# Nanobody variants against NfuA

The target was the Fe/S biogenesis protein NfuA from Eubacteriales.

Target sequence: MNVEQRIEAILEEKVRPMLRSHGGEVRLDGYADGVVSVELLGACSGCPSADLSTRGMIEDILRAEVPEVTSVELTQAVDPELLAFARKLLGHETD

Starting nanobody, numbered sequentially along the chain: EVQLVESGGGVVQPGGSLRLSCVASRIFDEGDLFAWYRQTPGNQRDWLATIYSEGSTAYADSVKGRFTVSRDNAKNTVYLQMNSLRPEDTALYYCRDFWTGYWGQGTLVTVSS

Predicted structure:
Amino acid sequence: MNVEQRIEAILEEKVRPMLRSHGGEVRLDGYADGVVSVELLGACSGCPSADLSTRGMIEDILRAEVPEVTSVELTQAVDPELLAFARKLLGHETD
Amino acid sequence: EVQLVESGGGVVQPGGSLRLSCVASRIFDEGDLFAWYRQTPGNQRDWLATIYSEGSTAYADSVKGRFTVSRDNAKNTVYLQMNSLRPEDTALYYCRDFWTGYWGQGTLVTVSS
């Protein structure tokens, strides 16, 4: 099973059940050089703070279960200004 | 100010058990997501387990069957029950509040004979 197939299996086993309980979904768009590209769908999509938190969760789970993975990126380009604003609201770094 | 406080770490023999607690300074909300991580020197934090407000859980394969995450919403507390501990489980254990992104200070677990 190649890396992308293993990523898909982990998403189905460990990520999608949690997303679906909130009406959300995730689509694997690709994998290259340690970077997994995903698109968030459904009830959790389009909110920068929720998208950032979900991306972080997926990244942590994939890095734990698929050794080749180094990071996860959202396929939809999040406006850098909006992303920076969302990180501030989430308190992503401790003060 | 949002704080997370982990506790319950200590020294235990191989095969032993510990229960870690993570107390949040905020009331848990529907849709909240908490996770446990651990870190050894020179490495990034490794994800162990996630629990959602509805009780849904996921575990890293390395701990599945030995660790159980749970939550008590009335006490704003998340637990990690660790059974059948091994020397490889020695680490600093962290709780993360996913909504805020805040990490606790960690609680040390040492598994040693």

All structures were computed, as was every verdict on whether a change strengthened, weakened or maintained binding; nothing was measured.

Variant 1. F98N made predicted binding much weaker. In the parent, the starting nanobody, Phe98 of CDR3 lay against the target's Ser53, Gly56 and Met57, and its backbone hydrogen-bonded to that serine. With asparagine there, the nanobody could not be placed reliably on the target. A small polar amide probably could not cover the surface that the ring had covered.

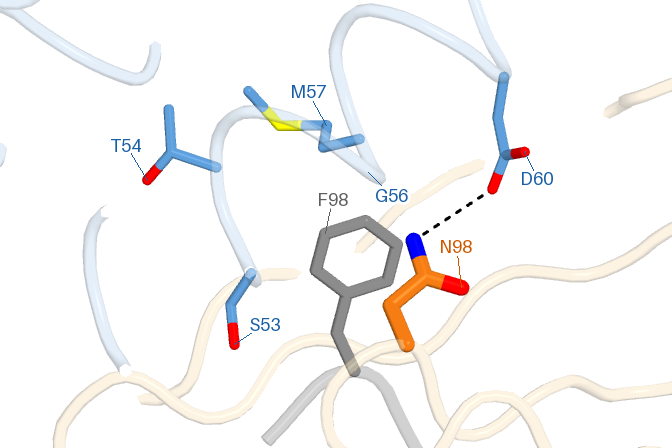
F98N near target Ser53, Gly56 and Met57, with the old side chain in gray, the new one in orange and target residues in blue. Each close-up shows one of several predicted models, with close polar atoms joined by dashes; some don't hold up in repeat predictions, and the text doesn't count them.

Variant 2. F98Q/Y102S also gave much weaker predicted binding. Of these CDR3 residues, only Phe98 had been in steady contact with the target, and the variant had no dependable binding position. Loss of the ring is the likelier cause, as glutamine's extra length supplies no flat hydrophobic face, but the two substitutions were not separated.

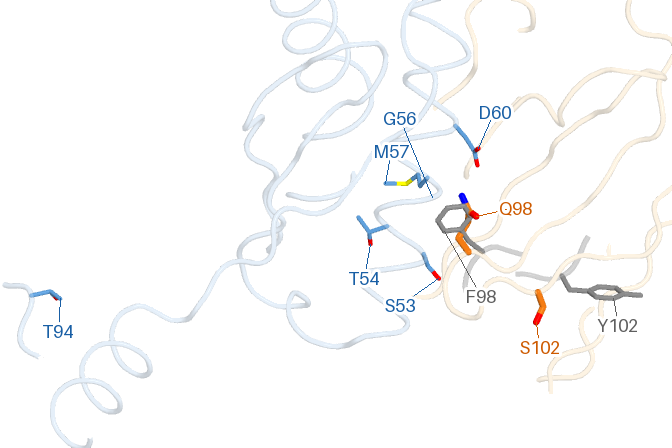
F98Q/Y102S, with target Ser53, Gly56, Met57, Asp60 and Thr94.

Variant 3. With R96Y/Y102T, predicted binding was far weaker than the parent's. Arg96 in CDR3 had formed a salt bridge with target Asp60, whereas Tyr102 had no lasting contact. No trustworthy complex emerged. Tyrosine cannot supply the positive charge that suits an aspartate, which may account for the loss, although a share could belong to position 102.

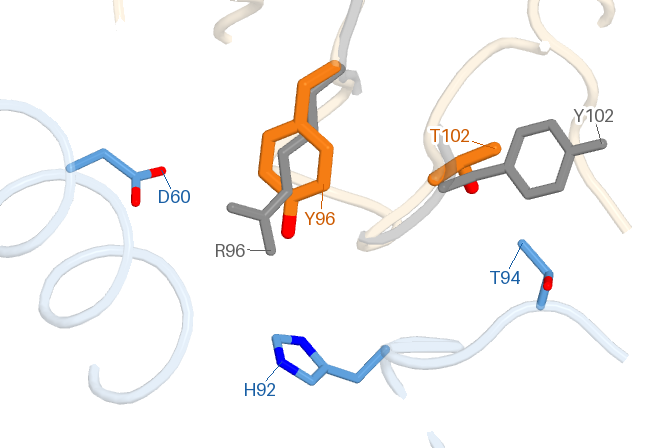
R96Y/Y102T laid onto the parent's pose, with target Asp60, His92 and Thr94.

Variant 4. Y52Q/F98D weakened predicted binding greatly. Tyr52 in CDR2 had rested against target His22 and hydrogen-bonded to it, so this variant removed aromatic rings from two contacting loops, and its placement became uncertain. Aspartate at 98 would also bring a negative charge close to target Asp60. Neither substitution could be blamed individually.

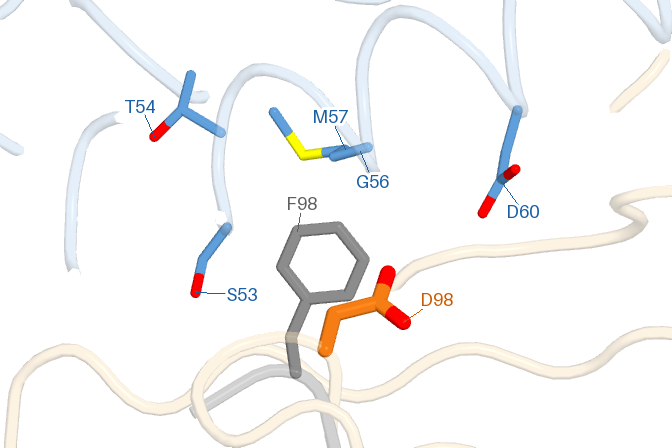
F98D laid onto the parent's pose, with target Ser53, Gly56, Met57 and Asp60.

Variant 5. Predicted binding was weaker with E54R. The CDR2 residue Glu54 had hydrogen-bonded to target His22, and the arginine variant did not settle into a reliable pose. A carboxylate can accept a hydrogen bond from histidine, while arginine is longer, positive and a donor, so it was plausibly a poorer partner.

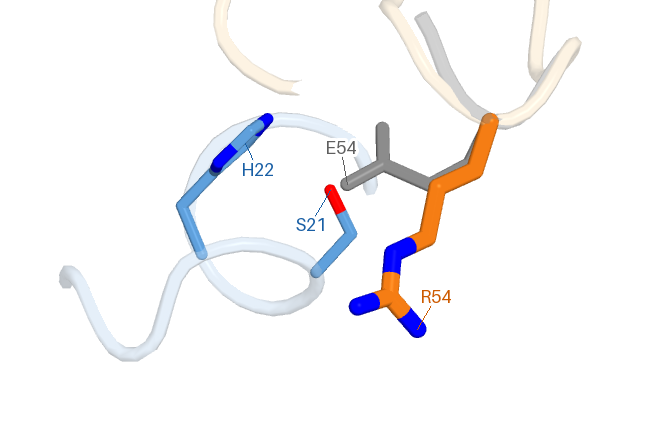
E54R laid onto the parent's pose, with target Ser21 and His22.

Variant 6. G101P left predicted binding about the same. Neither glycine nor proline at this CDR3 position touched the target consistently, but nearby contacts shifted. Phe98 gained contact with target Thr54 and lost its backbone hydrogen bond to target Ser53, and the salt bridge from Arg96 to target Asp60 disappeared. The contacts do not make clear why these losses cost so little. The parent was retained.

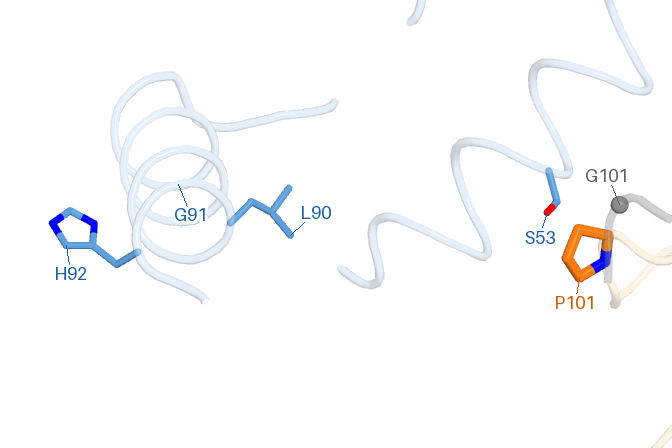
G101P, with target Ser53, Leu90, Gly91 and His92.

Variant 7. A58D/G101L produced much weaker predicted binding. Ala58 in CDR2 had sat against target Lys14 and Met18, while Gly101 had no steady partner, and the variant could not be positioned with any certainty. A carboxylate may be hard to fit against methionine, even with a lysine nearby. The tolerance of proline at 101 points toward A58D as the cause, without clearing the leucine.

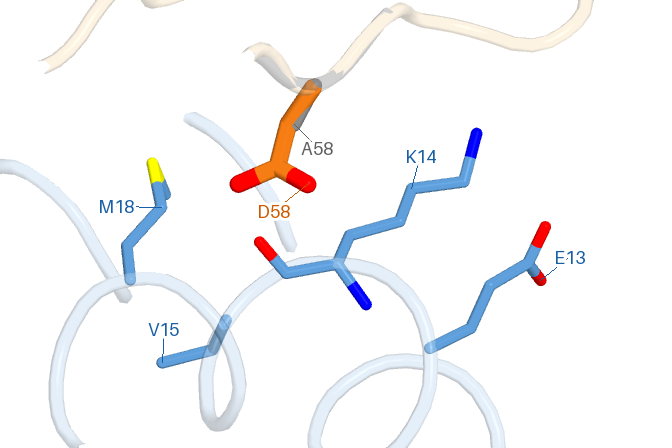
A58D laid onto the parent's pose, with target Glu13, Lys14, Val15 and Met18.

Variant 8. Y59T/F98Y gave stronger predicted binding and became the parent. Thr59 in CDR2 kept the backbone hydrogen bond that Tyr59 had made to target Lys14. Tyr98 preserved the phenylalanine's contacts with target Ser53, Gly56 and Met57, and now also touched and hydrogen-bonded to target Asp60. Elsewhere, the nanobody's Leu33 reached target Ser53 and its Trp99 reached target Ser49, although its Lys64 came near the like-charged target Lys14. Adding a hydroxyl while keeping the ring is an attractive explanation, but neither substitution was tried alone.

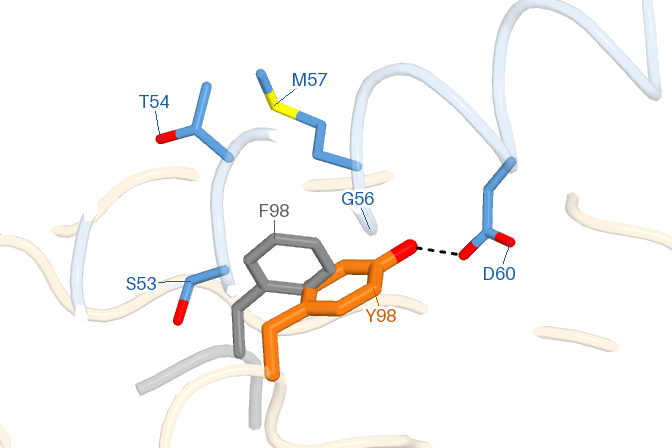
F98Y, with target Ser53, Gly56, Met57 and Asp60.

Variant 9. G31D made no appreciable difference to predicted binding, and the parent stayed. Gly31 in CDR1 had no steady contact, whereas the aspartate hydrogen-bonded to target His22. An exposed hydrogen bond may gain little over the bonds that the same groups already make with water.

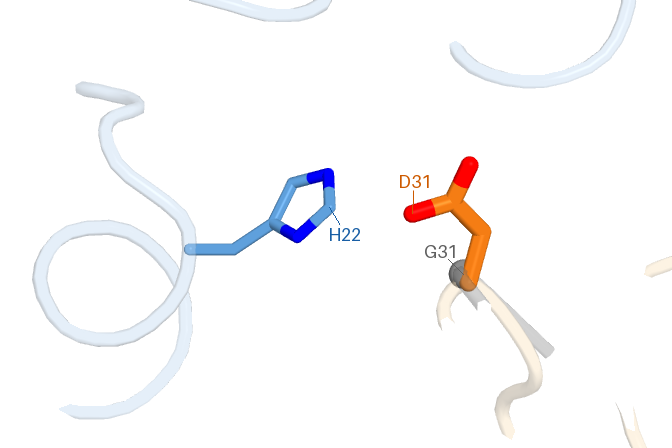
G31D, with target His22.

Variant 10. Predicted binding was essentially unchanged by D29S, which was not kept. This CDR1 position made no regular contact with the target as either aspartate or serine, so its charge appeared to matter little to the interface.

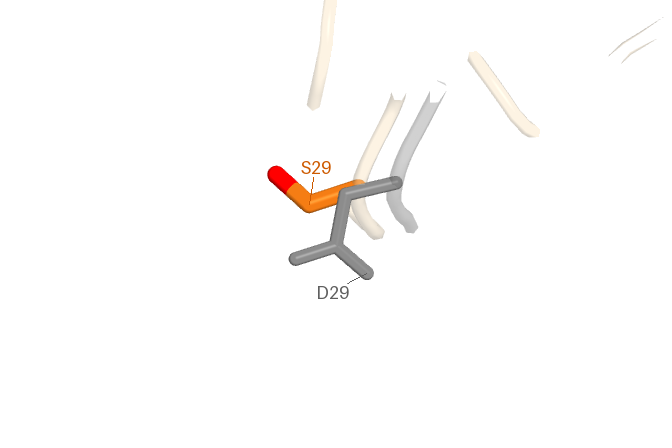
D29S, with no target residue close enough to be drawn.

Variant 11. Y52N strengthened predicted binding and was carried forward. In the parent, Tyr52 lay against target Met18 and His22. Asparagine gave up the histidine contact but still touched Met18, and it formed hydrogen bonds to the Met18 backbone and to target Ser21. The more compact side chain seemed to fit this stretch of helix better than the ring, with its amide within reach of polar partners.

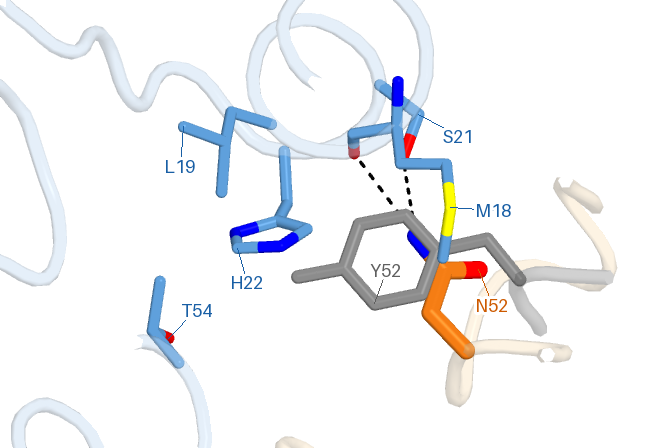
Y52N, with target Met18, Ser21 and His22.

Variant 12. R96L resulted in weaker predicted binding. The salt bridge to target Asp60 was lost, and leucine found no steady contact in its place. Other nanobody residues shifted too: Leu33 traded target Ser53 for Met18, Trp47 gained target Glu65, Thr50 left target Met57, and Asn52 lost its hydrogen bond to the target's Met18 backbone. Arginine may therefore help set the whole pose, although variant 6 had lost the salt bridge without a clear penalty while keeping the residue.

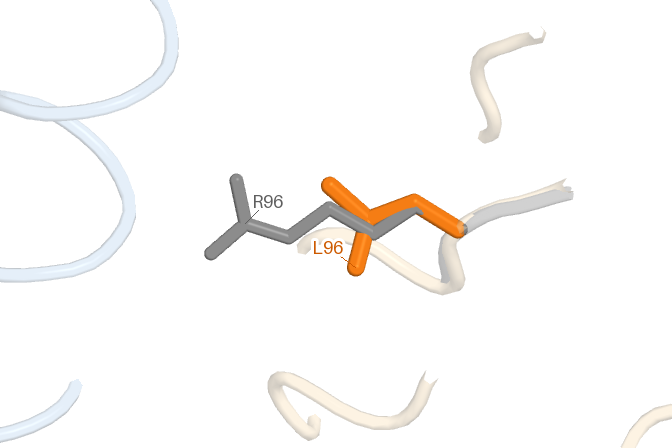
R96L, with the parent laid onto the new pose and no target residue close enough to be drawn.

Variant 13. With N52I, predicted binding stayed about level. Isoleucine replaced the asparagine's hydrogen bonds with nonpolar contact against target Met18 and His22. The nanobody's Ser56 left Met18 and hydrogen-bonded to target Ser21, while its Glu54 lost contact with target Ser21 and His22. A medium-sized side chain could apparently serve at 52 through either polar or hydrophobic interactions. Asn52 remained in the parent.

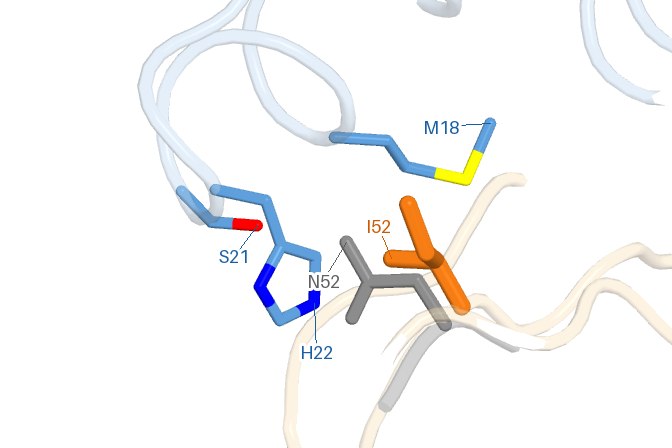
N52I, with target Met18, Ser21 and His22.

Variant 14. L33A/T59L left predicted binding far weaker. Leu33 in CDR1 had covered target Ser53 and Met57, whereas alanine touched target Met18 instead. Leu59 lacked the backbone hydrogen bond to target Lys14. Also lost were the hydrogen bond from framework Gln44 to target Arg63, the contact of Thr50 with target Met18, and the salt bridge from Arg96 to target Asp60. Such scattered losses suggest that the nanobody shifted as a whole, and either substitution could have contributed.

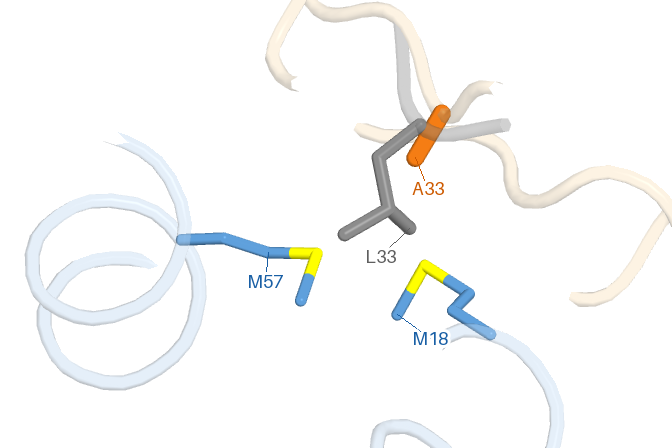
L33A, with the parent laid onto the new pose and target Met18 and Met57 drawn.

Variant 15. Y102D had little effect on predicted binding and was not adopted. Neither side chain engaged the target steadily. This tolerance supports the inference that variants 2 and 3 suffered mainly from their substitutions at 98 and 96, though they carried different residues at 102.

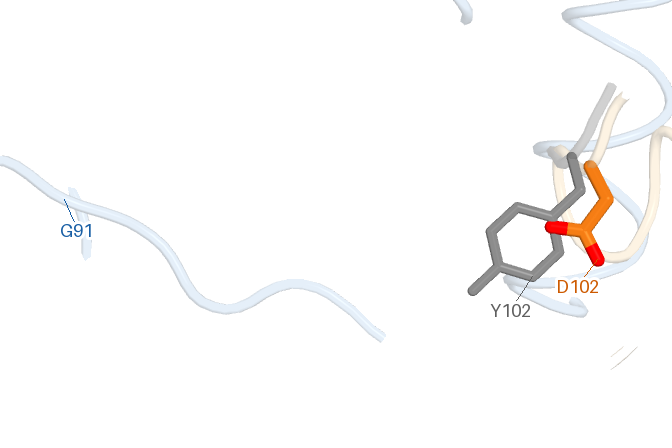
Y102D, with target Gly91.

Variant 16. Much weaker predicted binding followed T50D. Thr50 in CDR2 had contacted both Met18 and Met57 of the target, and the variant yielded no reliable arrangement of the two proteins. Aspartate would probably have to shed water between these methionines with no positive partner to compensate.

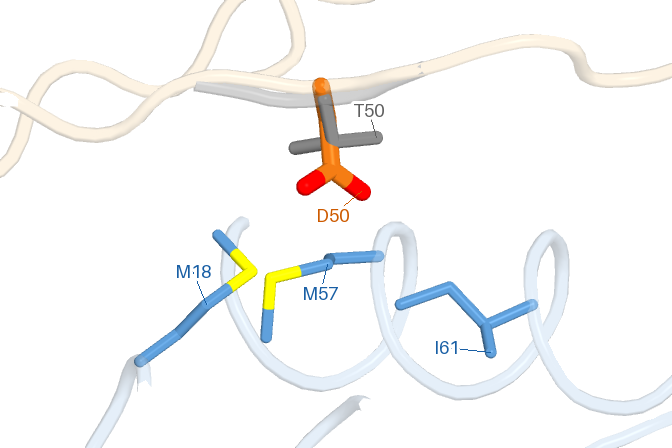
T50D laid onto the parent's pose, with target Met18, Met57 and Ile61.

Variant 17. N52S gave weaker predicted binding. Serine only grazed target Met18 and made none of the asparagine's hydrogen bonds, and the nanobody's Glu54 lost contact with target Ser21. Polarity alone was apparently not enough. Serine seemed too short to fill the space that asparagine and isoleucine had occupied about equally well.

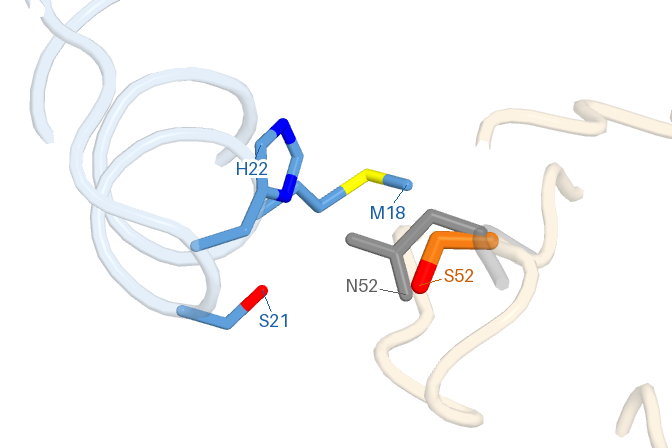
N52S, with target Met18, Ser21 and His22.

Variant 18. Predicted binding was stronger with S56V, which became the parent. Ser56 in CDR2 had touched target Met18, and valine extended that contact to target Pro17. In addition, the nanobody's Ser53 gained a hydrogen bond to target His22, and its Trp99 gained contact with target Ala50. The branched hydrocarbon side chain probably suited the nonpolar proline and methionine better than a hydroxyl did.

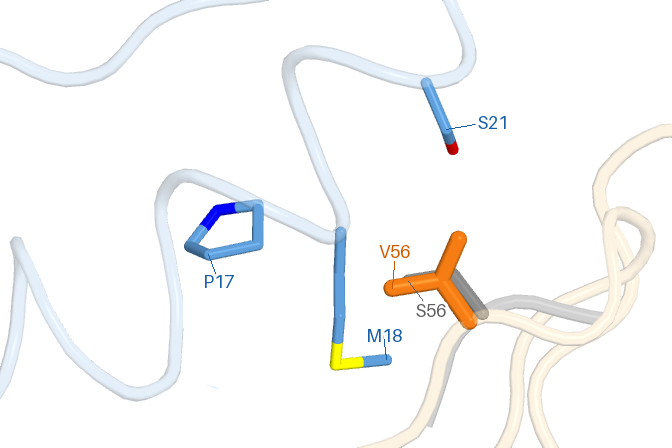
S56V, with target Pro17, Met18 and Ser21.

Variant 19. G31D/S53L gave about the same predicted binding as the parent, which was retained. Gly31 had only brushed target His22, and the aspartate now lay against target Ala50. In CDR2, the nanobody's Ser53 had hydrogen-bonded to target His22, while leucine had no steady contact. That bond appeared dispensable, though a small gain at 31 could have masked a small loss at 53.

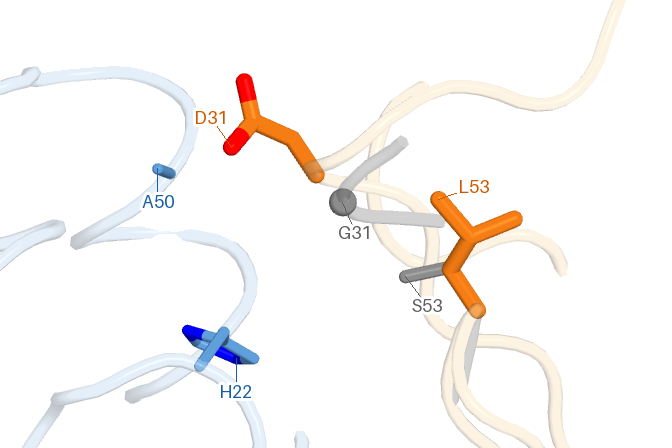
G31D/S53L, with target His22 and Ala50.

The best design overall was variant 18, carrying Y52N/S56V/Y59T/F98Y. Its predicted binding was much stronger than that of the starting nanobody, and its modelled interface was of moderate confidence.

Final sequence: EVQLVESGGGVVQPGGSLRLSCVASRIFDEGDLFAWYRQTPGNQRDWLATINSEGVTATADSVKGRFTVSRDNAKNTVYLQMNSLRPEDTALYYCRDYWTGYWGQGTLVTVSS

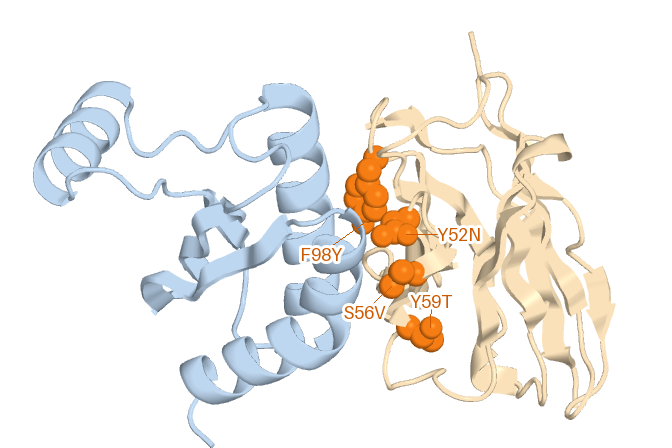
The whole final complex, with the target in pale blue, the nanobody in pale orange and the side chains that differ from the start as orange spheres.

Against this target, the predictions favored covering the helical surface around Met18 and Met57 with uncharged side chains and making polar contacts around it. Over target Ser53, Gly56 and Met57, they favored an aromatic ring at nanobody position 98. The best design had tyrosine there, which also hydrogen-bonded to target Asp60, although it arrived together with Thr59. Asp60 was further engaged by the nanobody's Arg96, which was best left in place, and by framework Tyr37.

Along the target helix from Lys14 to His22, the predictions favored valine over serine at nanobody position 56, a medium-sized asparagine or isoleucine at 52, and keeping Thr50, Glu54 and Ala58. The nanobody's Leu33 against target Met57 and the backbone bond from its position 59 to target Lys14 also looked worth preserving, though they were only disturbed together. Several framework contacts were never varied directly: Trp47 against target Asp60, Ile61 and Ala64, Gln44 with target Arg63, and the salt bridges from Asp61 and Lys64 to target Lys14 and Glu13, respectively.

The predictions argued against nonaromatic polar residues at nanobody position 98, replacing Arg96 with an uncharged residue, arginine at 54, serine at 52, and aspartate beside the target's methionines at 50 and probably 58. Substitutions at nanobody positions 29, 31, 53, 101 and 102 offered no clear gain in predicted binding.